# Editing a nanobody against UPF0122 protein M1R53_03190

The target was UPF0122 protein M1R53_03190 from Eubacteriales, or possibly one domain of it.

Target sequence: MKVLDDYIYIGRLLDFYGSLLTESESKSVDYYYNEDYSLTEIAELLSISRQAVSLNIKRAIDKLKSFEDALKLIEKFEKKKEDKEKLEIIFKGLSSCDDIDEIKGRIKEAEEIIKEM

Starting nanobody, numbered sequentially along its chain: EVQLVESGGGLVQPGGSLRLSCAASGVSTSNSAMGWFRQAPGKGREFVATHLIYGTEERTNYADSVKGRFTISRDNAGNSVYLQMNSLRAEDTAVYYCLFLQLDPLTGMILSAYWGQGTQVTVSS

In silico complex, binder last:
């Protein structure tokens, strides 16, 4: 039932937005996706019904997704990461470049990326 | 000590307008988001509109259901946010909650979050 892509995506949502969940919601999602506990095990740990755990997890995931829709903080983080990778490629290319006009062009490229960061 | 004071809710006919206000006190407004979520009876709390200040960036986002009808704005000090709601529909009926988020200036992660107590908006003929 839990696939690797769900683990990764929910983990990112929790990293950015977990502080916006109630403690019960946050613990339920964390146990289920990060600690790989079953619904029954979580219910015992939290002293609530298995149905309540399932509902908490669904509600928490829906909340996490709505926060990314509202704030796009994960999207912004990924854009910064992409821009950093582009700059690293430009910098490594400069270390092997002897043509002054090409060097100037690559520096301008880097300046354009930094300007928009 | 953080307080969010919401106002501007009420009863309005379809097609009418309302303006919601939310004032935050006890907050730092650089690297912060303010905005509105709403909750209709029997439903979860859903995103409406946000205003983000992060570094030199300012950004607004709207739920698809309100684009073109609602406009979010923030005062120059950044501790008050407003939602101008035009062309109101029955499906806009909900409790509207103000949200304030403080963000880490280096990472963009949420450091703290505060919700208002909500203001009722009812759209009924």
């Amino acid at each position: 039932m839990k696939v690797l892509d769900d683990y990764i995506y929910i983990g990112r949502l929790l990293d950015f937005y977990g502080s916006l969940l109630t403690e019960s919601e946050s613990k339920s999602v964390d146990y289920y996706y990060n600690e790989d506990y079953s619904l029954t095990e979580i219910a015992e740990l939290l002293s609530i019904s298995r149905q309540a755990v399932s509902l908490n997890i669904k509600r928490a995931i829906d909340k996490l997704k709505s926060f990314e829709d509202a704030l796009k903080l994960i999207e912004k983080f990924e854009k910064k990461k992409e821009d950093k990778e582009k700059l690293e490629i430009i910098f490594k290319g400069l270390s092997s470049c002897d043509d002054i006009d090409e060097i100037k062009g690559r520096i301008k490229e880097a300046e354009e990326i930094i300007k928009e960061m | 000590e953080v307080q969010l004071v919401e106002s501007g809710g009420g009863l309005v006919q379809p097609g009418g307008s309302l303006r919601l206000s939310c004032a935050a006190s006890g907050v730092s407004t650089s690297n912060s988001a303010m905005g509105w979520f709403r909750q209709a009876p029997g439903k979860g709390r859903e995103f409406v509109a946000t205003h983000l200040i992060y570094g030199t960036e300012e950004r607004t986002n709207y739920a698809d259901s309100v684009k073109g009808r609602f406009t979010i704005s923030r005062d120059n000090a950044g501790n008050s946010v407003y939602l101008q709601m035009n062309s109101l529909r029955a499906e806009d009926t909900a409790v509207y909650y103000c949200l304030f988020l403080q963000l880490d200036p280096l990472t963009g992660m949420i450091l703290s979050a505060y919700w208002g107590q909500g203001t009722q908006v009812t759209v009924s003929s």

Every structure described here, like every gain, loss or lack of change in binding, was computed rather than measured.

## 1. Thr50 to Met

Binder Thr50, in CDR2, lay against target Ala70 and Leu71 and hydrogen-bonded to the Ala70 backbone. Changing it to Met was predicted to leave binding about the same.

Met kept both packing contacts but lost the hydrogen bond, for which its flexible, nonpolar chain may have compensated. The starting design remained the template, the best design so far and the basis for the next edit.

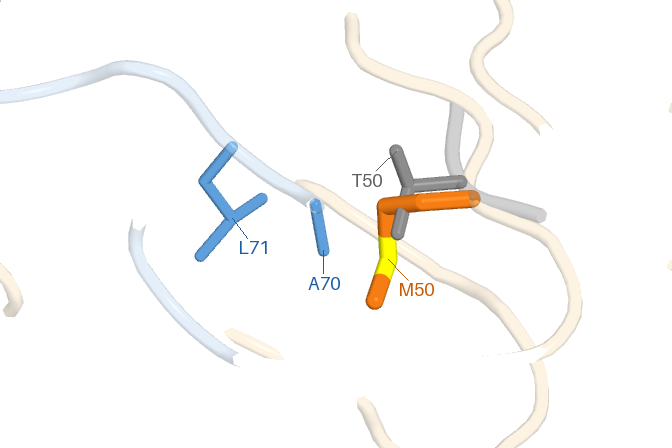
Thr50 to Met beside target Ala70 and Leu71, with the old side chain in gray, the new one in orange and target residues in blue. Each close-up shows one of several predicted models, with close polar atoms joined by dashes; the text counts only contacts that most of the models share.

## 2. Glu58 to Arg and Ala113 to Tyr

Binder Glu58, in CDR2, had no steady target contact, while Ala113, in CDR3, grazed target Leu20. With Arg and Tyr in their places, predicted affinity fell relative to the template.

The variant could not be placed reliably on the target. Tyr may have been too large for the space beside Leu20, but the charge reversal could also have been responsible. Neither edit was kept.

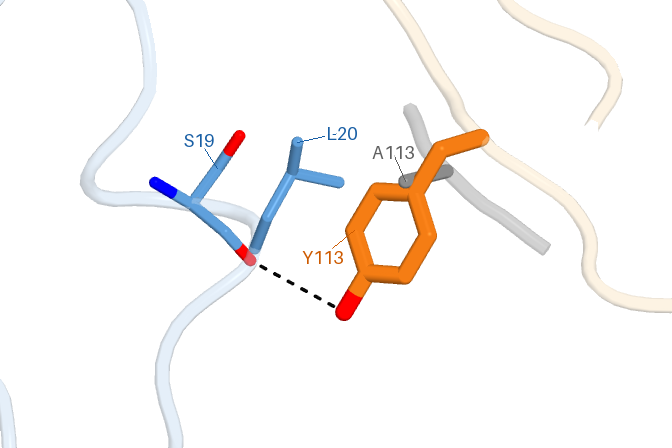
Ala113 to Tyr beside target Ser19 and Leu20.

## 3. Glu57 to Ala

Binder Glu57, in CDR2, formed a salt bridge with target Lys76. Modelling indicated that trimming it to Ala left the interface about as strong as before.

Ala made no lasting contact, so the bridge apparently contributed little, as is common when water competes for both charges. The template retained Glu57.

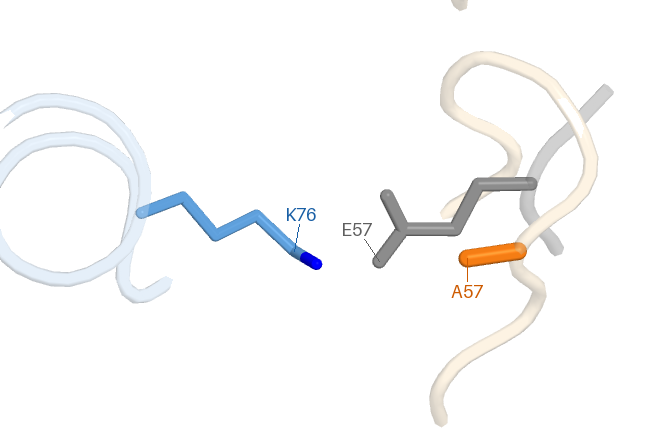
Glu57 to Ala beside target Lys76.

## 4. Leu101 to Tyr

Binder Leu101, in CDR3, rested against target Leu20 and Leu71. With Tyr there, engagement with the target was expected to be impaired.

No dependable binding arrangement emerged. A long, rigid ring with a polar hydroxyl probably fitted poorly between the target leucines, and the edit was dropped.

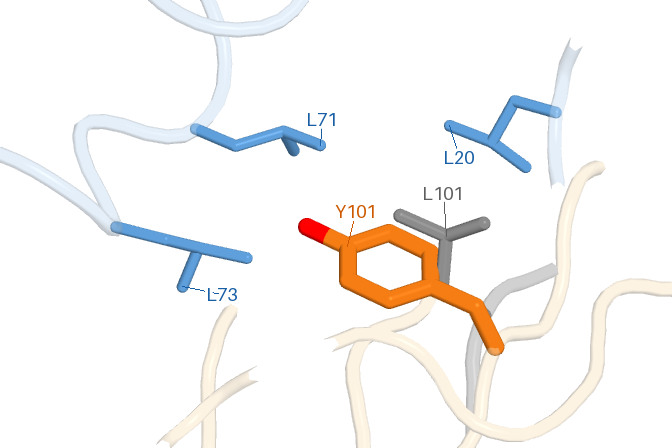
Leu101 to Tyr among target Leu20, Leu71 and Leu73.

## 5. Ser28 to Asp

Binder Ser28, in CDR1, had no consistent partner on the target. Replacing it with Asp produced computed binding comparable to the template's.

Asp likewise stayed clear of the target, which probably explained why its charge mattered little. Elsewhere, binder Met109 lost contact with target Asp15 at no evident cost. Ser28 stayed.

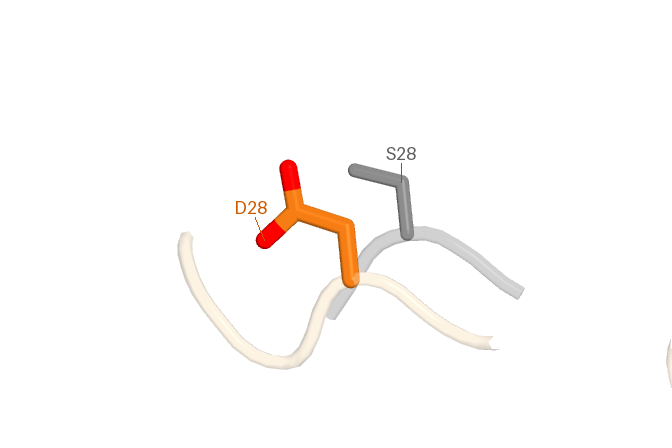
Ser28 to Asp, with no target residue near enough to be drawn.

## 6. Ala113 to His

Binder Ala113 only just reached target Leu20. Changing it to His was predicted to strengthen binding.

The imidazole ring settled against Leu20. Flat and compact, it plausibly covered surface that a methyl group could not, while needing less room than Tyr. His113 entered the template.

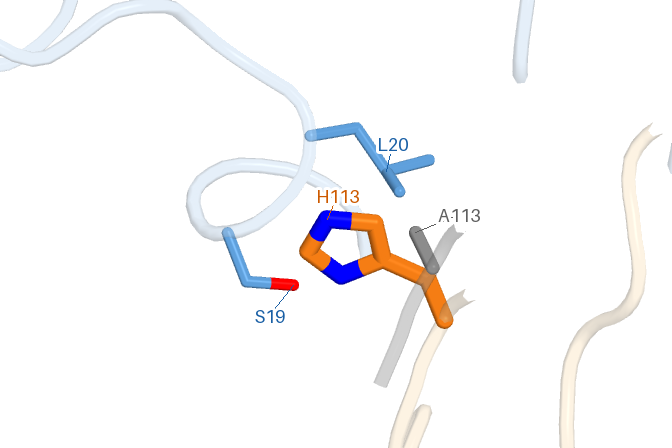
Ala113 to His beside target Ser19 and Leu20.

## 7. Leu106 to Trp

Binder Leu106, in CDR3, brushed target Lys80. The Trp variant roughly matched the template in predicted affinity.

Trp106 hydrogen-bonded to Lys80 through its own backbone, but the indole found no steady partner, so the added bulk seemingly went unused. The template was unchanged.

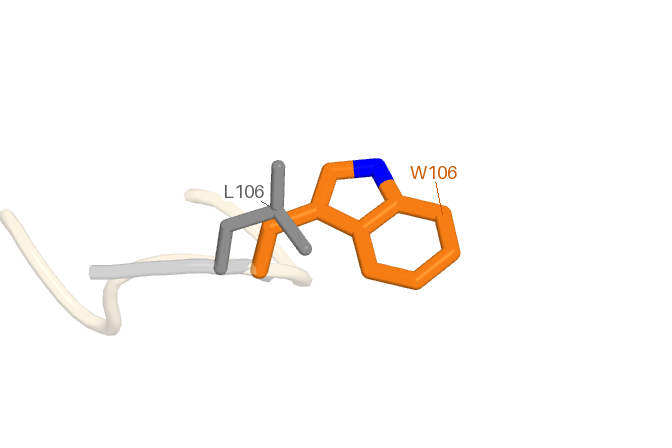
Leu106 to Trp, with no target residue close enough to be drawn.

## 8. His113 to Ile

Binder His113 leaned on target Leu20. According to the model, substituting Ile weakened the interface.

The binder's position became uncertain. Although Ile is more hydrophobic, it branches close to the backbone and offers no flat face, which suggested that shape mattered more here than hydrophobicity. His113 was retained.

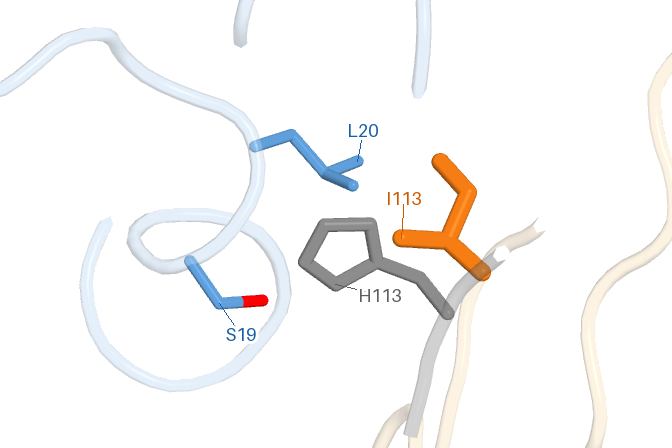
His113 to Ile beside target Ser19 and Leu20.

## 9. Met109 to Phe

Binder Met109, in CDR3, lay across target Asp15 and Phe16. On taking Phe, the binder was expected to preserve its engagement.

The ring touched Phe16 but not Asp15, and binder Arg59 came near the similarly positive target Lys76. One nonpolar group seemed to serve about as well as another against Phe16. The edit was not adopted.

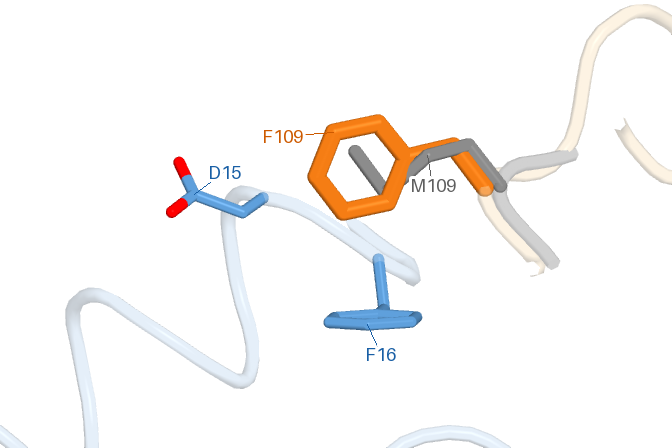
Met109 to Phe beside target Asp15 and Phe16.

## 10. Tyr54 to Ser

Binder Tyr54, in CDR2, pressed against target Lys76 and hydrogen-bonded to target Lys80. Exchanging it for Ser produced tighter predicted binding than the template's.

Ser gave up those contacts and hydrogen-bonded to Lys76. A small hydroxyl group may have satisfied a lysine without confining these flexible side chains around a ring, though the contacts alone did not explain the gain. Ser54 was carried forward.

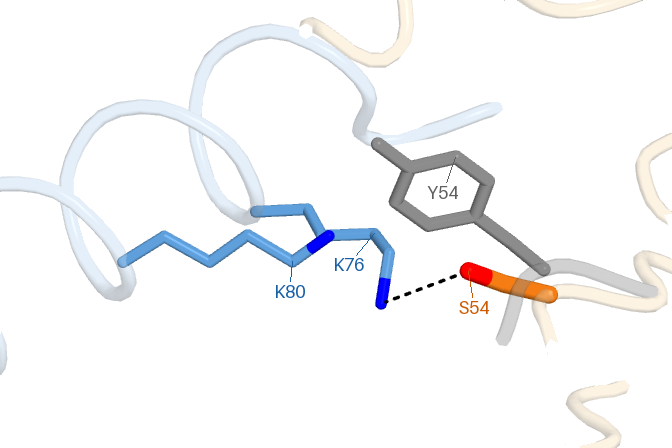
Tyr54 to Ser beside target Lys76 and Lys80.

## 11. Gly108 to Met

Binder Gly108, in CDR3, made only glancing contact with target Phe16 and Leu73. Introducing Met strengthened the computed binding.

The new side chain nestled among target Leu73, Lys76, Phe77 and Lys80, and binder Arg59 gained a salt bridge with target Glu75. Met probably filled a vacant hollow lined by nonpolar residues and the hydrocarbon stems of the lysines. Met108 joined the template.

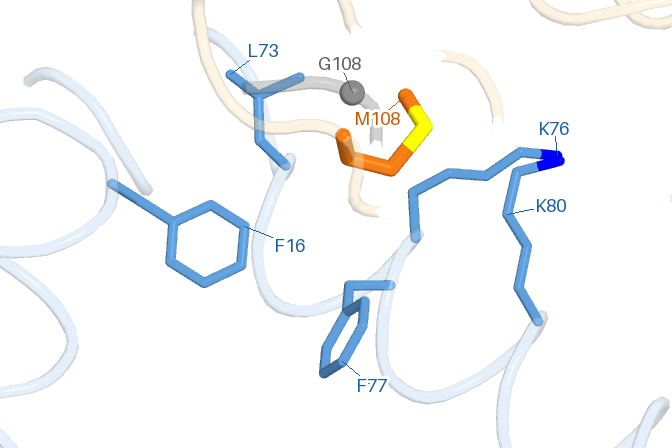
Gly108 to Met among target Phe16, Leu73, Lys76, Phe77 and Lys80.

## 12. Thr50 to Phe and Ile110 to Val

Binder Thr50 touched target Ala70 and Leu71 and bonded to the Ala70 backbone, while binder Ile110, in CDR3, met target Tyr17, Leu20 and Leu73. With Phe and Val in their places, predicted affinity dropped far below the template's.

No trustworthy model of the complex resulted. Phe may have crowded a site that had accommodated the more pliable Met, or the shorter Val may have left a gap. This step could not separate the effects, and both edits were discarded.

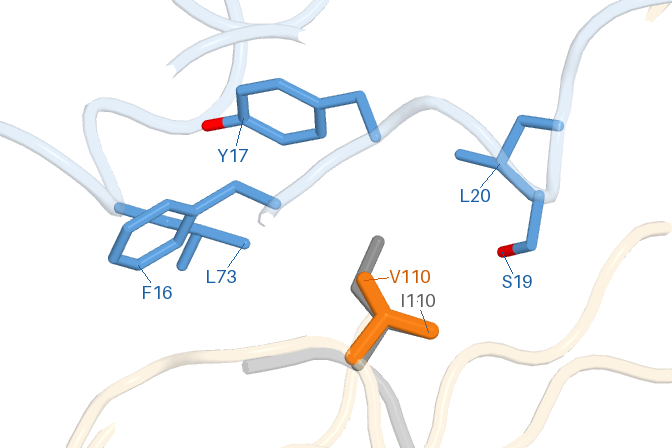
Ile110 to Val among target Phe16, Tyr17, Ser19, Leu20 and Leu73.

## 13. Thr50 to Tyr and Met108 to Lys

Binder Thr50 still sat against target Ala70 and Leu71, and binder Met108 against target Leu73, Lys76, Phe77 and Lys80. Modelling indicated that replacing them with Tyr and Lys greatly weakened the interface.

The bound arrangement was again unresolved. A ring at binder position 50 was common to this step and the previous one, but Lys would also have brought positive charge into a nonpolar site flanked by target lysines. Either could have caused the loss, and neither was kept.

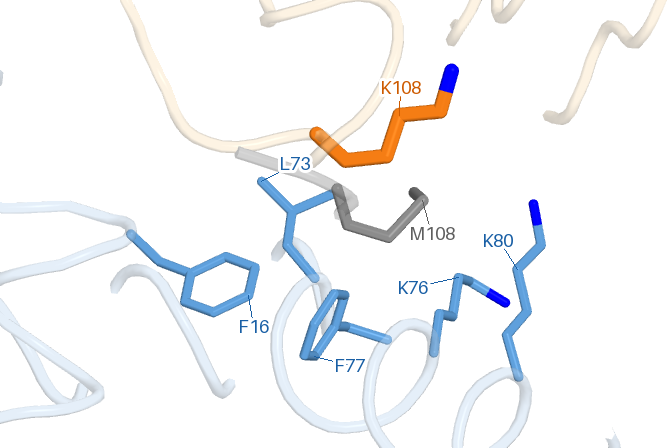
Met108 to Lys among target Phe16, Leu73, Lys76, Phe77 and Lys80.

## 14. Pro105 to Tyr and Leu106 to Trp

In CDR3, the backbone of binder Pro105 hydrogen-bonded to target Lys80, and binder Leu106 skimmed target Phe77 and Lys80. With Tyr and Trp together, engagement was expected to be enhanced.

Tyr105 preserved the bond to Lys80 and added one to the backbone of target Met117, while Trp106 lay against that same terminal residue. The pair apparently extended the interface to the end of the target chain. Trp alone had been neutral on an earlier template and Tyr was never tried alone, so the gain could be assigned only to the pair. Both were adopted.

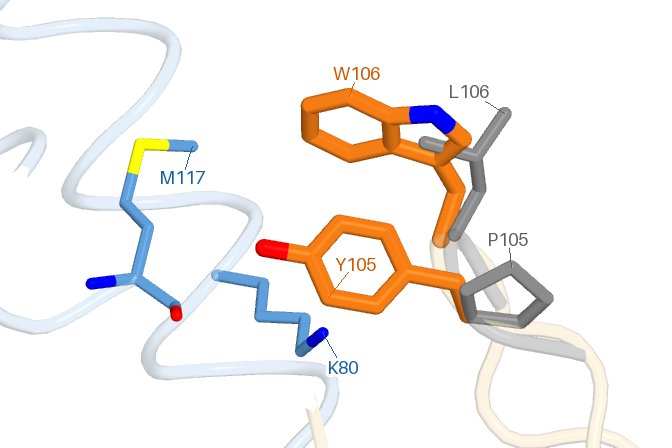
Pro105 to Tyr and Leu106 to Trp beside target Lys80 and Met117.

## 15. Met109 to Arg

Binder Met109 still touched target Asp15 and Phe16. Compared with the template, Arg there gave roughly equivalent predicted binding.

Arg formed a salt bridge with Asp15 and stayed against Phe16. The cost of stripping water from the charges may have cancelled their attraction. Met109 remained.

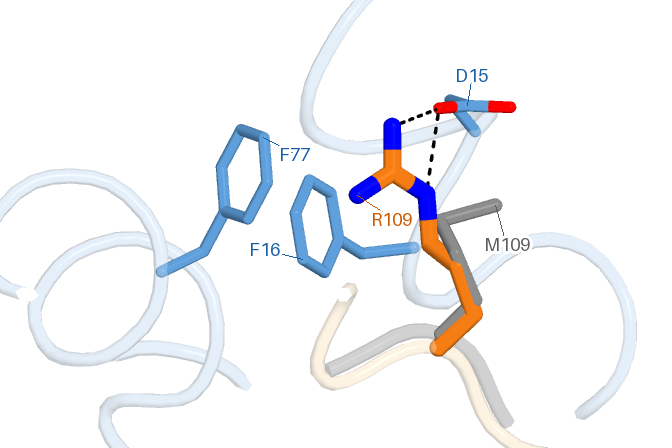
Met109 to Arg beside target Asp15, Phe16 and Phe77.

## 16. Leu103 to Phe

Binder Leu103, in CDR3, contacted target Leu73. Changing it to Phe left computed binding essentially unchanged.

Phe kept that contact, and binder framework residue Phe47 gained one with target Asp69. However, binder Thr50 parted from target Leu71, and binder Ser54 and Thr56 lost the hydrogen bonds they had by then formed with target Lys80 and the Lys115 backbone, respectively. The larger ring may have shifted the binder without net benefit, and Leu103 stayed.

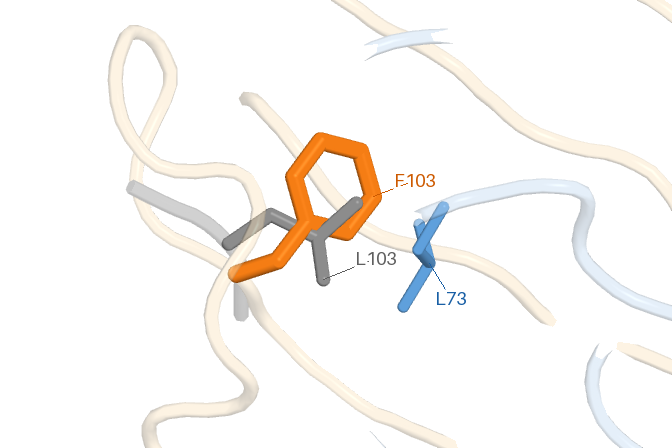
Leu103 to Phe beside target Leu73.

## 17. Leu101 to Ile

In this template, binder Leu101 rested on target Leu71. The Ile variant was about level with the template in predicted affinity.

Ile held the same contact. Set beside the result for Tyr, this suggested that the site suited a medium-sized aliphatic group, whichever way it branched. The edit was not taken up.

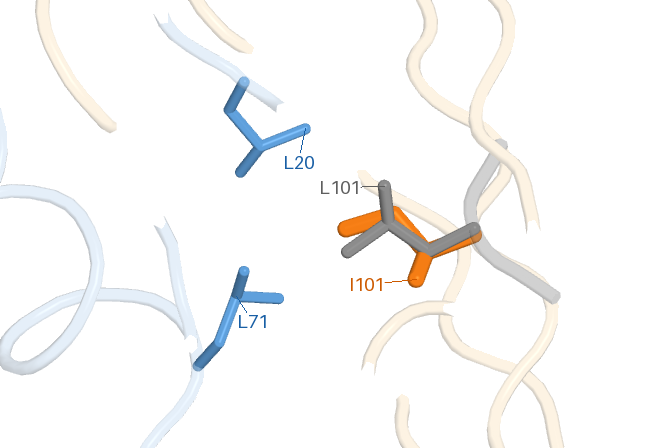
Leu101 to Ile beside target Leu20 and Leu71.

## The resulting design and what the target favored

The best design was the template from step 14, combining Tyr54 to Ser, Pro105 to Tyr, Leu106 to Trp, Gly108 to Met and Ala113 to His. It was predicted to bind far better than the starting nanobody, and its interface was modelled with confidence.

Final sequence: EVQLVESGGGLVQPGGSLRLSCAASGVSTSNSAMGWFRQAPGKGREFVATHLISGTEERTNYADSVKGRFTISRDNAGNSVYLQMNSLRAEDTAVYYCLFLQLDYWTMMILSHYWGQGTQVTVSS

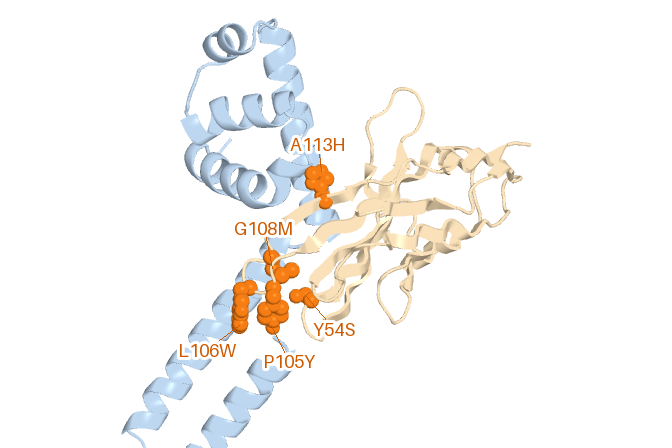
The whole final complex, with the target in pale blue, the binder in pale orange and side chains that differ from the start as orange spheres.

The predictions favored close, largely nonpolar packing by CDR3. Binder Leu101, Leu103 and Ile110 covered target Leu20, Leu71 and Leu73, while the unedited framework residues Phe37 and Phe47 met target Phe67 and Ala70. Binder Thr50 and Asn61 added hydrogen bonds to the nearby target backbone.

Around this core, the predictions favored side chains that turned marginal contacts into full ones: a compact His at binder position 113 against target Leu20, a flexible Met at 108 against target Leu73 and Phe77, and the Tyr105 and Trp106 pair reaching target Met117. Near the target lysines, a small, polar Ser was preferred to Tyr at binder position 54. Removing a salt bridge at binder position 57 or adding one at 109 made little difference.

The predictions argued against Tyr at binder position 101 and Ile at 113. Less certainly, because these were tried only in pairs, they also disfavored aromatic rings at 50, Arg at 58, Lys at 108, Val at 110 and Tyr at 113.